Mutating a nanobody against a Sphingomonas acylphosphatase

Target acylphosphatase: MRAAHATVTGMIGRHLRITGRVQGVGYRHWFLGRAEASGLTGWVRNRADGSVEAVVQGSEETVARIVSEAGSGPPAAQVDQVETTEHVIDPMLMRFEQWPTC

Starting nanobody: EVQLQASGGGLVQAGGSLRLSCAASGSISGIDYMAWYRQSPGKERELVAKSRKGMKEYADSVKGRFTISNDAAKNTVDLQMNSLKPEDTAVYYCNAQLMYQRATVTIIRNVWGQGTQVTVSS

Predicted complex (target, then binder):
């Protein structure tokens, strides 16, 4: 319970709110592909207000990388802003998923 | 507010060289990185080169031919383009990504300059 738990808890979490022309442009599919390639867990979804929302969990390096990439998005996107906040790790998130719009 | 002014485009023969320059003004302390993108007719915009605190990244198609450099004294980022090919013909855009940190919130914003046309004739 002690040493194994410590090595599992070396990850960090971030919540992202992404605004701009980011829906209907393949953003969630693009984000999912990047997150999977980096071994991140979490989720991405559209919001009713037109933004894209995500939670990413992984190493500090991989999280920082996807946060930076989120500012660019896929070619069809026009990202105006990415806002990030710290997010408590949810150990039940064992993969990266695309969640329903809410 | 950050403003970007791009310059240096033009017409050049294949095998020639051009140097693009992008000058940043305004509240520039928030700039995390600067980059050059290009867009050819009928194609999607693509990253050409990116510079972040001395770390540089290039598209595979331009590696070895293009060099991105900073001049902190002039607040500029330049793109030296050598061994130009007709395929490099595009409108080139300067981009700055700003990062603001306030307590637990980090905000990343994009600023774009106007495009400058580069035309490489064969």
């Amino acid at each position: 319970m002690r040493a194994a738990h410590a090595t599992v808890t070396g990850m960090i979490g971030r919540h992202l709110r992404i605004t701009g022309r980011v829906q209907g442009v393949g953003y969630r599919h693009w984000f999912l592909g990047r997150a999977e390639a980096s071994g991140l867990t979490g989720w991405v979804r559209n919001r009713a207000d037109g933004s894209v929302e995500a939670v990413v969990q992984g190493s500090e390096e991989t999280v920082a990388r996807i946060v930076s990439e989120a500012g660019s998005g896929p070619p069809a996107a026009q990202v105006d802003q990415v806002e990030t906040t710290e997010h408590v790790i949810d150990p039940m998130l064992m993969r990266f998923e695309q969640w329903p719009t809410c | 507010e950050v403003q970007l002014q791009a310059s240096g485009g033009g017409l050049v023969q294949a095998g020639g060289s051009l140097r693009l320059s992008c000058a940043a003004s305004g509240s520039i302390s928030g700039i995390d990185y600067m980059a050059w993108y290009r867009q050819s007719p009928g194609k999607e915009r693509e990253l050409v080169a990116k510079s972040r605190k001395g770390m540089k990244e290039y598209a595979d198609s331009v590696k070895g031919r293009f060099t991105i450099s900073n001049d902190a004294a002039k607040n500029t980022v330049d793109l030296q383009m050598n061994s130009l090919k007709p395929e490099d013909t595009a409108v080139y855009y300067c981009n700055a990504q700003l990062m603001y940190q306030r307590a637990t919130v980090t905000i990343i914003r994009n600023v774009w300059g106007q495009g400058t046309q580069v035309t490489v004739s064969s």

The site centered on a target strand running from Val79 to Glu86, with a neighboring helix (Val67 to Ser72) and a loop containing Pro75. The nanobody laid CDR3 along that strand, pairing backbones at its own Thr106 and Ile108, while its framework Glu44 rested against the loop. Numbering is sequential along each chain, and all mutations are in the nanobody. Every structure and change in binding here is a computational prediction, not an experimental observation.

1. Gln97Leu/Ile107Val was a poorer predicted binder than the starting design. In CDR3, Gln97 had grazed the target helix and Ile107 had leaned on target Gln81. The variant could not be placed reliably, so neither the lost amide nor the shorter side chain could be singled out.

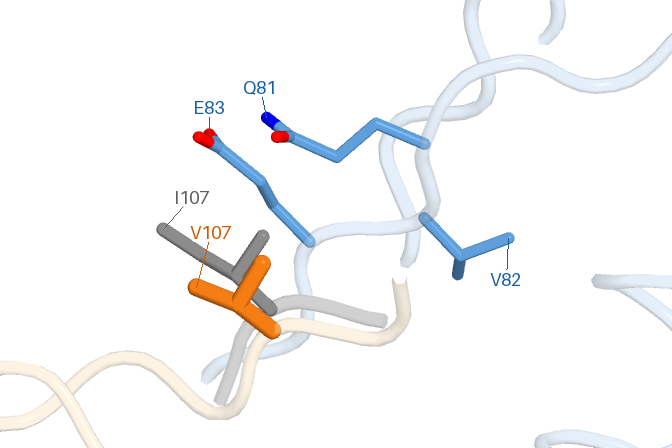
Ile107Val beside target Gln81, Val82 and Glu83, with the old side chain gray, the new one orange and target residues blue. Only one of the repeated predictions is pictured each time, with dashes for its possible hydrogen bonds; the description keeps to bonds found in a majority of the models.

2. Thr104Gly/Ile107Leu left predicted binding about the same, and the starting design stayed. Glycine skimmed target Thr84 to Glu86 as threonine had. Leucine kept the Gln81 contact and also reached Glu83, suggesting that a similarly sized aliphatic group could fit there.

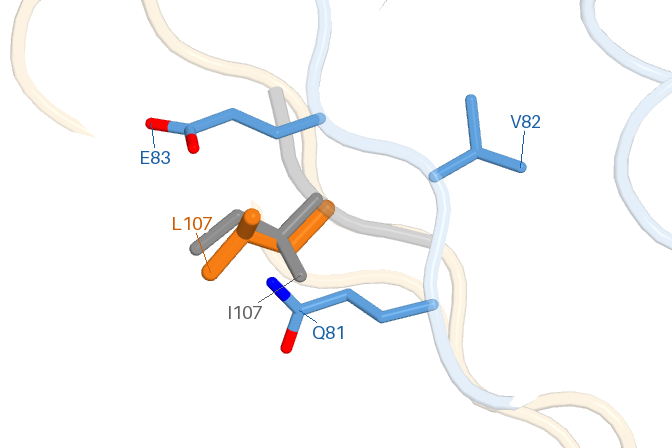
Ile107Leu with target Gln81, Val82 and Glu83.

3. Val105Leu/Ile107Trp/Arg109Thr made a poorer predicted binder. The original residues had all lain against the target strand, Val105 on Glu83 and Thr85, and the other two on Gln81. Extra bulk at 105 and 107 may have crowded the strand, but the model found no dependable arrangement to show it.

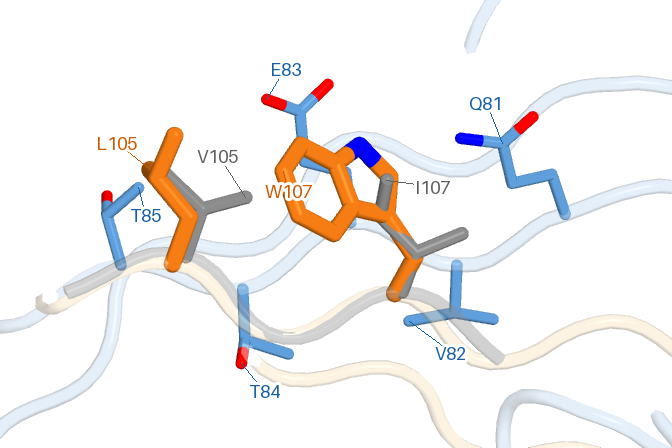
Ile107Trp and Val105Leu along target Gln81 to Thr85.

4. Tyr33Val, in CDR1, made no real difference to predicted binding and was not kept. The ring's faint contact with target Ser68 and Ser72 disappeared, as did a hydrogen bond from nanobody Thr106 to target Thr84. Neither seemed essential.

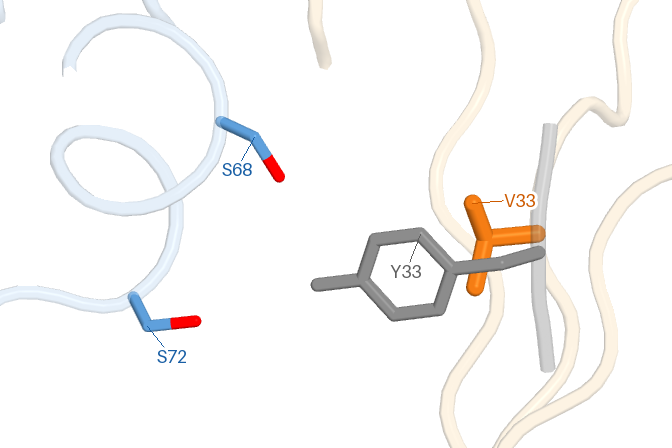
Tyr33Val near target Ser68 and Ser72.

5. Val105Thr was a better predicted binder and became the best design so far. Threonine sat against target Glu83 and Thr85 just as valine had. It keeps the branched shape but trades a methyl for a hydroxyl, which plausibly suited these polar neighbors, although no new hydrogen bond appeared.

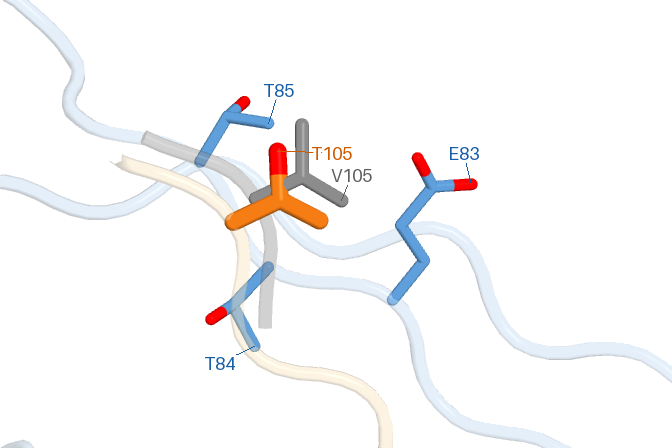
Val105Thr against target Glu83, Thr84 and Thr85.

6. Tyr100Ile/Thr106Asp gave a better predicted binder and was carried forward. CDR3 position 100 had no lasting contact with the target either way, and Asp106 retained threonine's backbone hydrogen bonds to target Thr84. The contacts did not explain the gain or assign it to either mutation.

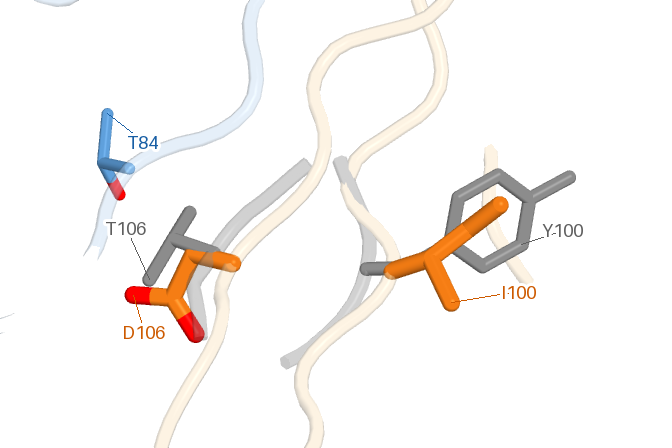
Thr106Asp and Tyr100Ile, with target Thr84.

7. With Met99Tyr/Ala103Gly, the nanobody was a better predicted binder, and this became the best design so far. Neither CDR3 position engaged the target consistently, before or after. Glycine allows backbone angles that alanine disfavors, so an effect on loop shape was possible, but the mutations were not separated.

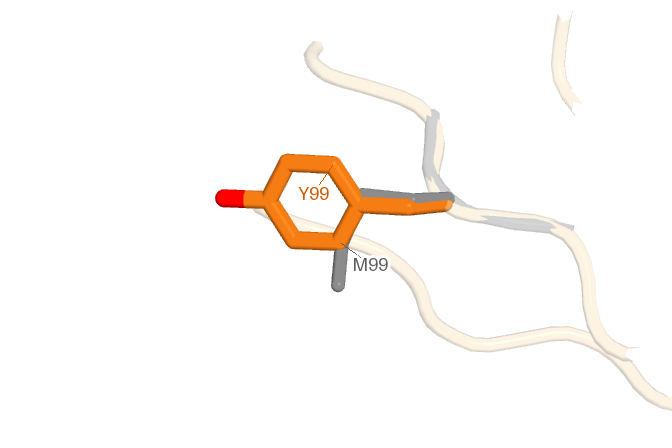
Met99Tyr, with no target residue close enough to draw.

8. Ile108Thr/Arg109Tyr was a far poorer predicted binder. Thr108 still paired with the backbone of target Val82 but lost isoleucine's hydrophobic contact with Val67 on the helix. Tyr109 lay against target Gln81 without the hydrogen bond that arginine had by then formed, and nanobody Asp106 lost a hydrogen bond to Thr84. Strand pairing alone was apparently not enough.

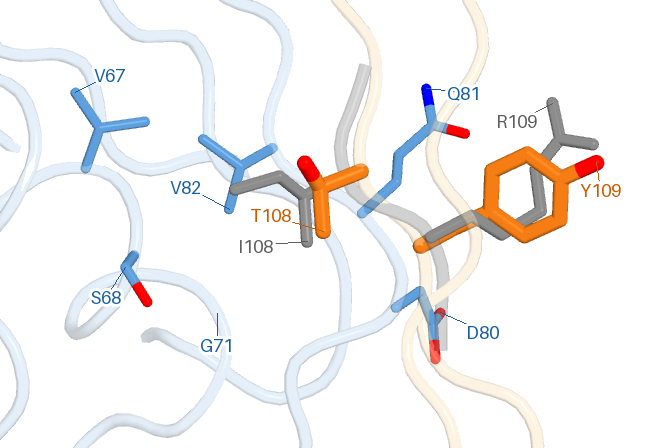
Ile108Thr and Arg109Tyr with target Val67, Gln81 and Val82.

9. Ile28Thr/Thr104Val was about as good a predicted binder as the best design so far and did not replace it. Position 28, in CDR1, stayed out of regular contact, and Val104 only skimmed target Thr84 to Glu86. Elsewhere, nanobody Asp106 gained a salt bridge to target Arg14 while losing a hydrogen bond to Thr84, and Ile108 settled against target Val82. These shifts may have offset one another.

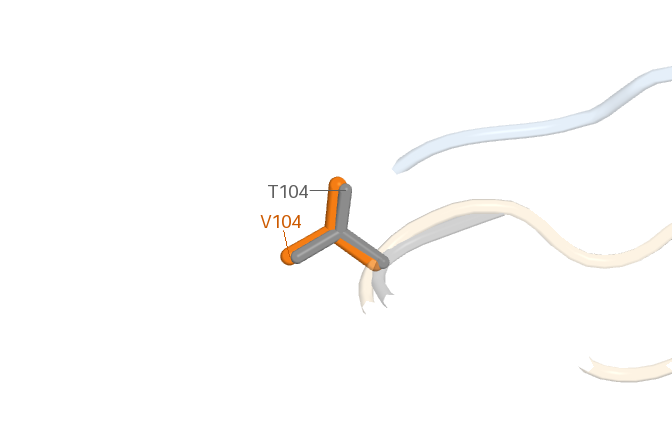
Thr104Val, with no target residue near enough to show.

10. Ile108Val/Arg109Glu produced a far poorer predicted binder. Valine kept the backbone pairing with target Val82 but, one carbon shorter, no longer reached Val67. Glu109 gave up the hydrogen bond to Gln81 and brought a negative charge near target Asp80, which it only brushed. Lost hydrophobic contact and charge repulsion were both plausible causes.

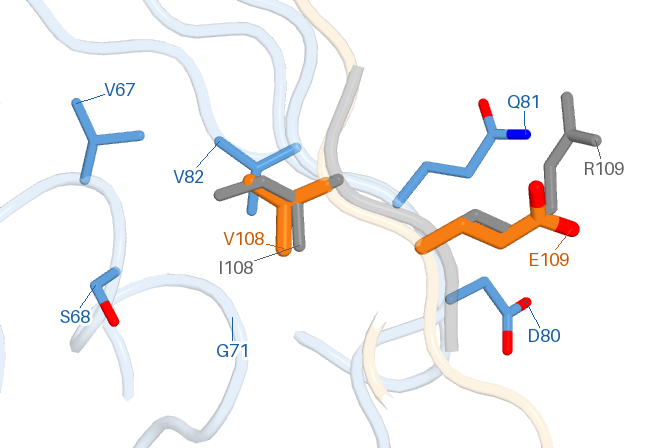
Ile108Val and Arg109Glu with target Val67, Asp80, Gln81 and Val82.

11. Asn110Glu alone made a far poorer predicted binder. In CDR3, Asn110 had hydrogen-bonded through its side chain to the backbones of target Gly71 and Val79, and through its backbone to Asp80. No trustworthy complex emerged with glutamate. It is longer, charged and cannot donate side-chain hydrogen bonds, so it probably could not stand in for the amide.

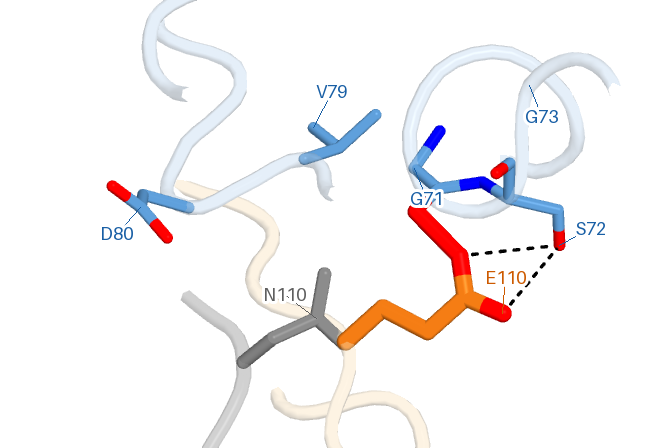
Asn110Glu among target Gly71, Ser72, Val79 and Asp80.

12. Gln97His/Ile107Met was a much poorer predicted binder. Gln97 had lightly touched the target helix and Ile107 had rested on Gln81, but the variant's position on the target was uncertain. As in variant 1, both positions changed together, so the cause could have been the ring at 97, the flexible chain at 107, or both.

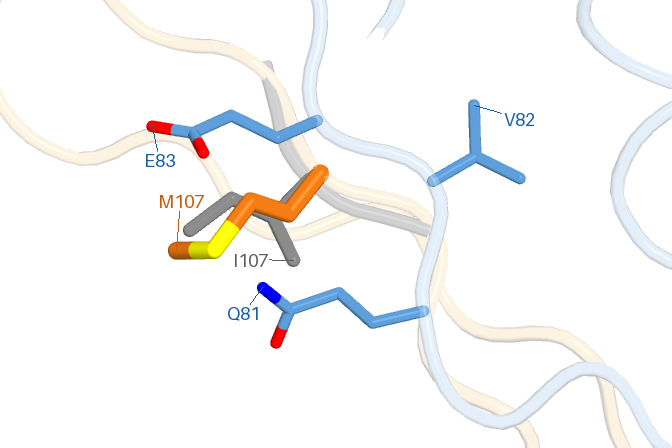
Ile107Met with target Gln81, Val82 and Glu83.

13. Ile108Glu/Arg109Lys also gave a far poorer predicted binder, which could not be docked convincingly. Lysine preserved the charge of the arginine that had bonded to target Gln81, whereas glutamate put a carboxylate where isoleucine had met Val67. That made position 108 the likelier cause, though it was not tested alone.

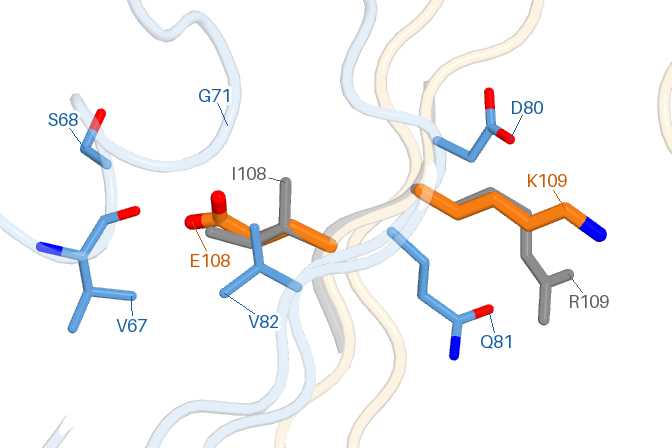
Ile108Glu and Arg109Lys with target Val67, Gln81 and Val82.

14. Gly103Glu/Thr104Pro/Thr105Val was a poorer predicted binder. Glu103 made no lasting contact, Pro104 grazed only target Thr85, and Val105 lay against Glu83 and Thr85. The nanobody gained the Asp106 salt bridge to target Arg14 and some contact with Val82 and Glu83, but lost backbone hydrogen bonds from Asp106 to Thr84 and from Asn110 to Asp80. Undoing variant 5 probably contributed, and a stiffer loop may have strained the pairing.

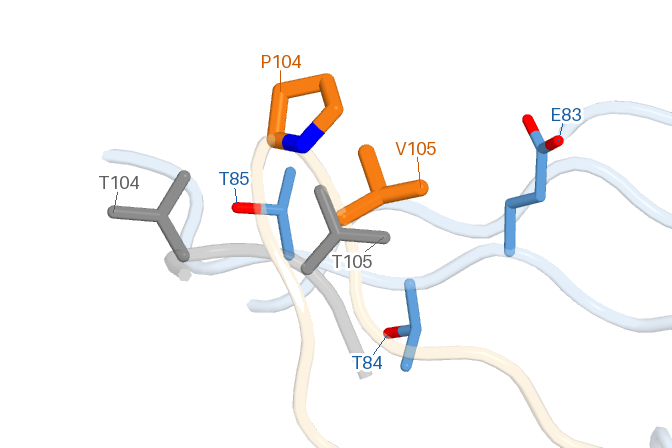
Thr105Val and Thr104Pro beside target Glu83, Thr84 and Thr85.

15. Thr105Tyr/Ile107Pro/Asn110Leu was a far poorer predicted binder, with no reliable binding geometry. Each mutation carried a risk. Tyrosine added bulk by target Thr85, proline could distort the nanobody strand opposite Gln81, and leucine could not make asparagine's side-chain hydrogen bonds to Gly71 and Val79.

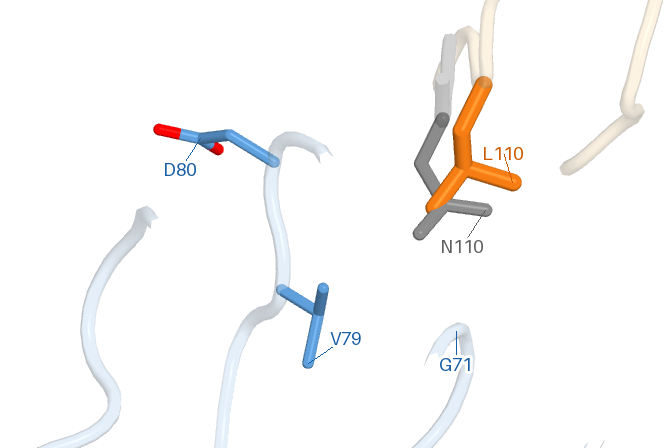
Asn110Leu with target Gly71, Val79 and Asp80, the variant overlaid on the earlier design's pose.

16. Thr104Val alone left predicted binding essentially unchanged and was not adopted. Valine touched target Thr84 to Glu86 as lightly as threonine had. The salt bridge from nanobody Asp106 to target Arg14 appeared again, without a clear benefit.

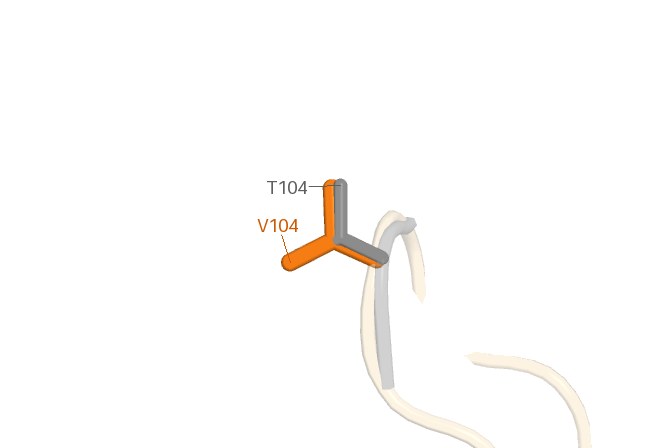
Thr104Val, with no target residue within drawing range.

17. Ile28Thr/Tyr33Ile/Thr104Val was a better predicted binder and became the best design so far. Thr28 had no regular target contact, Val104 stayed peripheral, and Asp106 bridged to target Arg14. Ile33 lost tyrosine's slight contact with target Ser72. Only Tyr33Ile distinguished this from variant 9, which pointed to that mutation in this background. The contacts did not explain why, and simply removing the ring had not helped in variant 4.

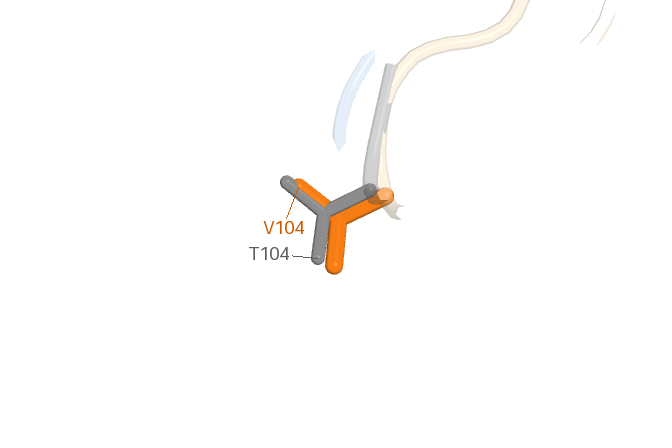
Thr104Val, with no target residue close enough to appear.

The best design overall was variant 17, a far better predicted binder than the start, although its modelled interface was only moderately certain. It carried Ile28Thr/Tyr33Ile/Met99Tyr/Tyr100Ile/Ala103Gly/Thr104Val/Val105Thr/Thr106Asp.

Final nanobody: EVQLQASGGGLVQAGGSLRLSCAASGSTSGIDIMAWYRQSPGKERELVAKSRKGMKEYADSVKGRFTISNDAAKNTVDLQMNSLKPEDTAVYYCNAQLYIQRGVTDIIRNVWGQGTQVTVSS

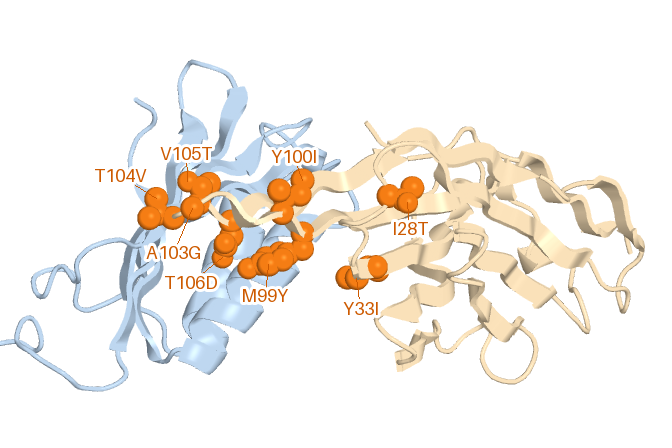
The final complex, with the target pale blue, the nanobody pale orange and side chains that differ from the start as orange spheres.

For this target, the predictions favor a CDR3 strand that pairs with target Thr84, Val82 and Asp80 through nanobody positions 106, 108 and 110, with framework Glu44 against target Pro75 and Ala76. They favor a small polar threonine at 105, facing Glu83 and Thr85, and isoleucine or possibly leucine at 107, over Gln81. Position 108 appears to need a hydrophobic side chain long enough to reach Val67, and 110 an asparagine to bond with the backbone at Gly71 and Val79. Aspartate at 106 can pair with target Arg14, though that bridge did not by itself bring a gain. Position 104 tolerated threonine, valine and glycine.

The clearest thing to avoid is glutamate at 110. The predictions also disfavor shortening or charging 108, replacing Arg109 or Gln97, adding bulk at 105 or 107, and putting proline in this stretch, though all of those were tested only alongside other mutations.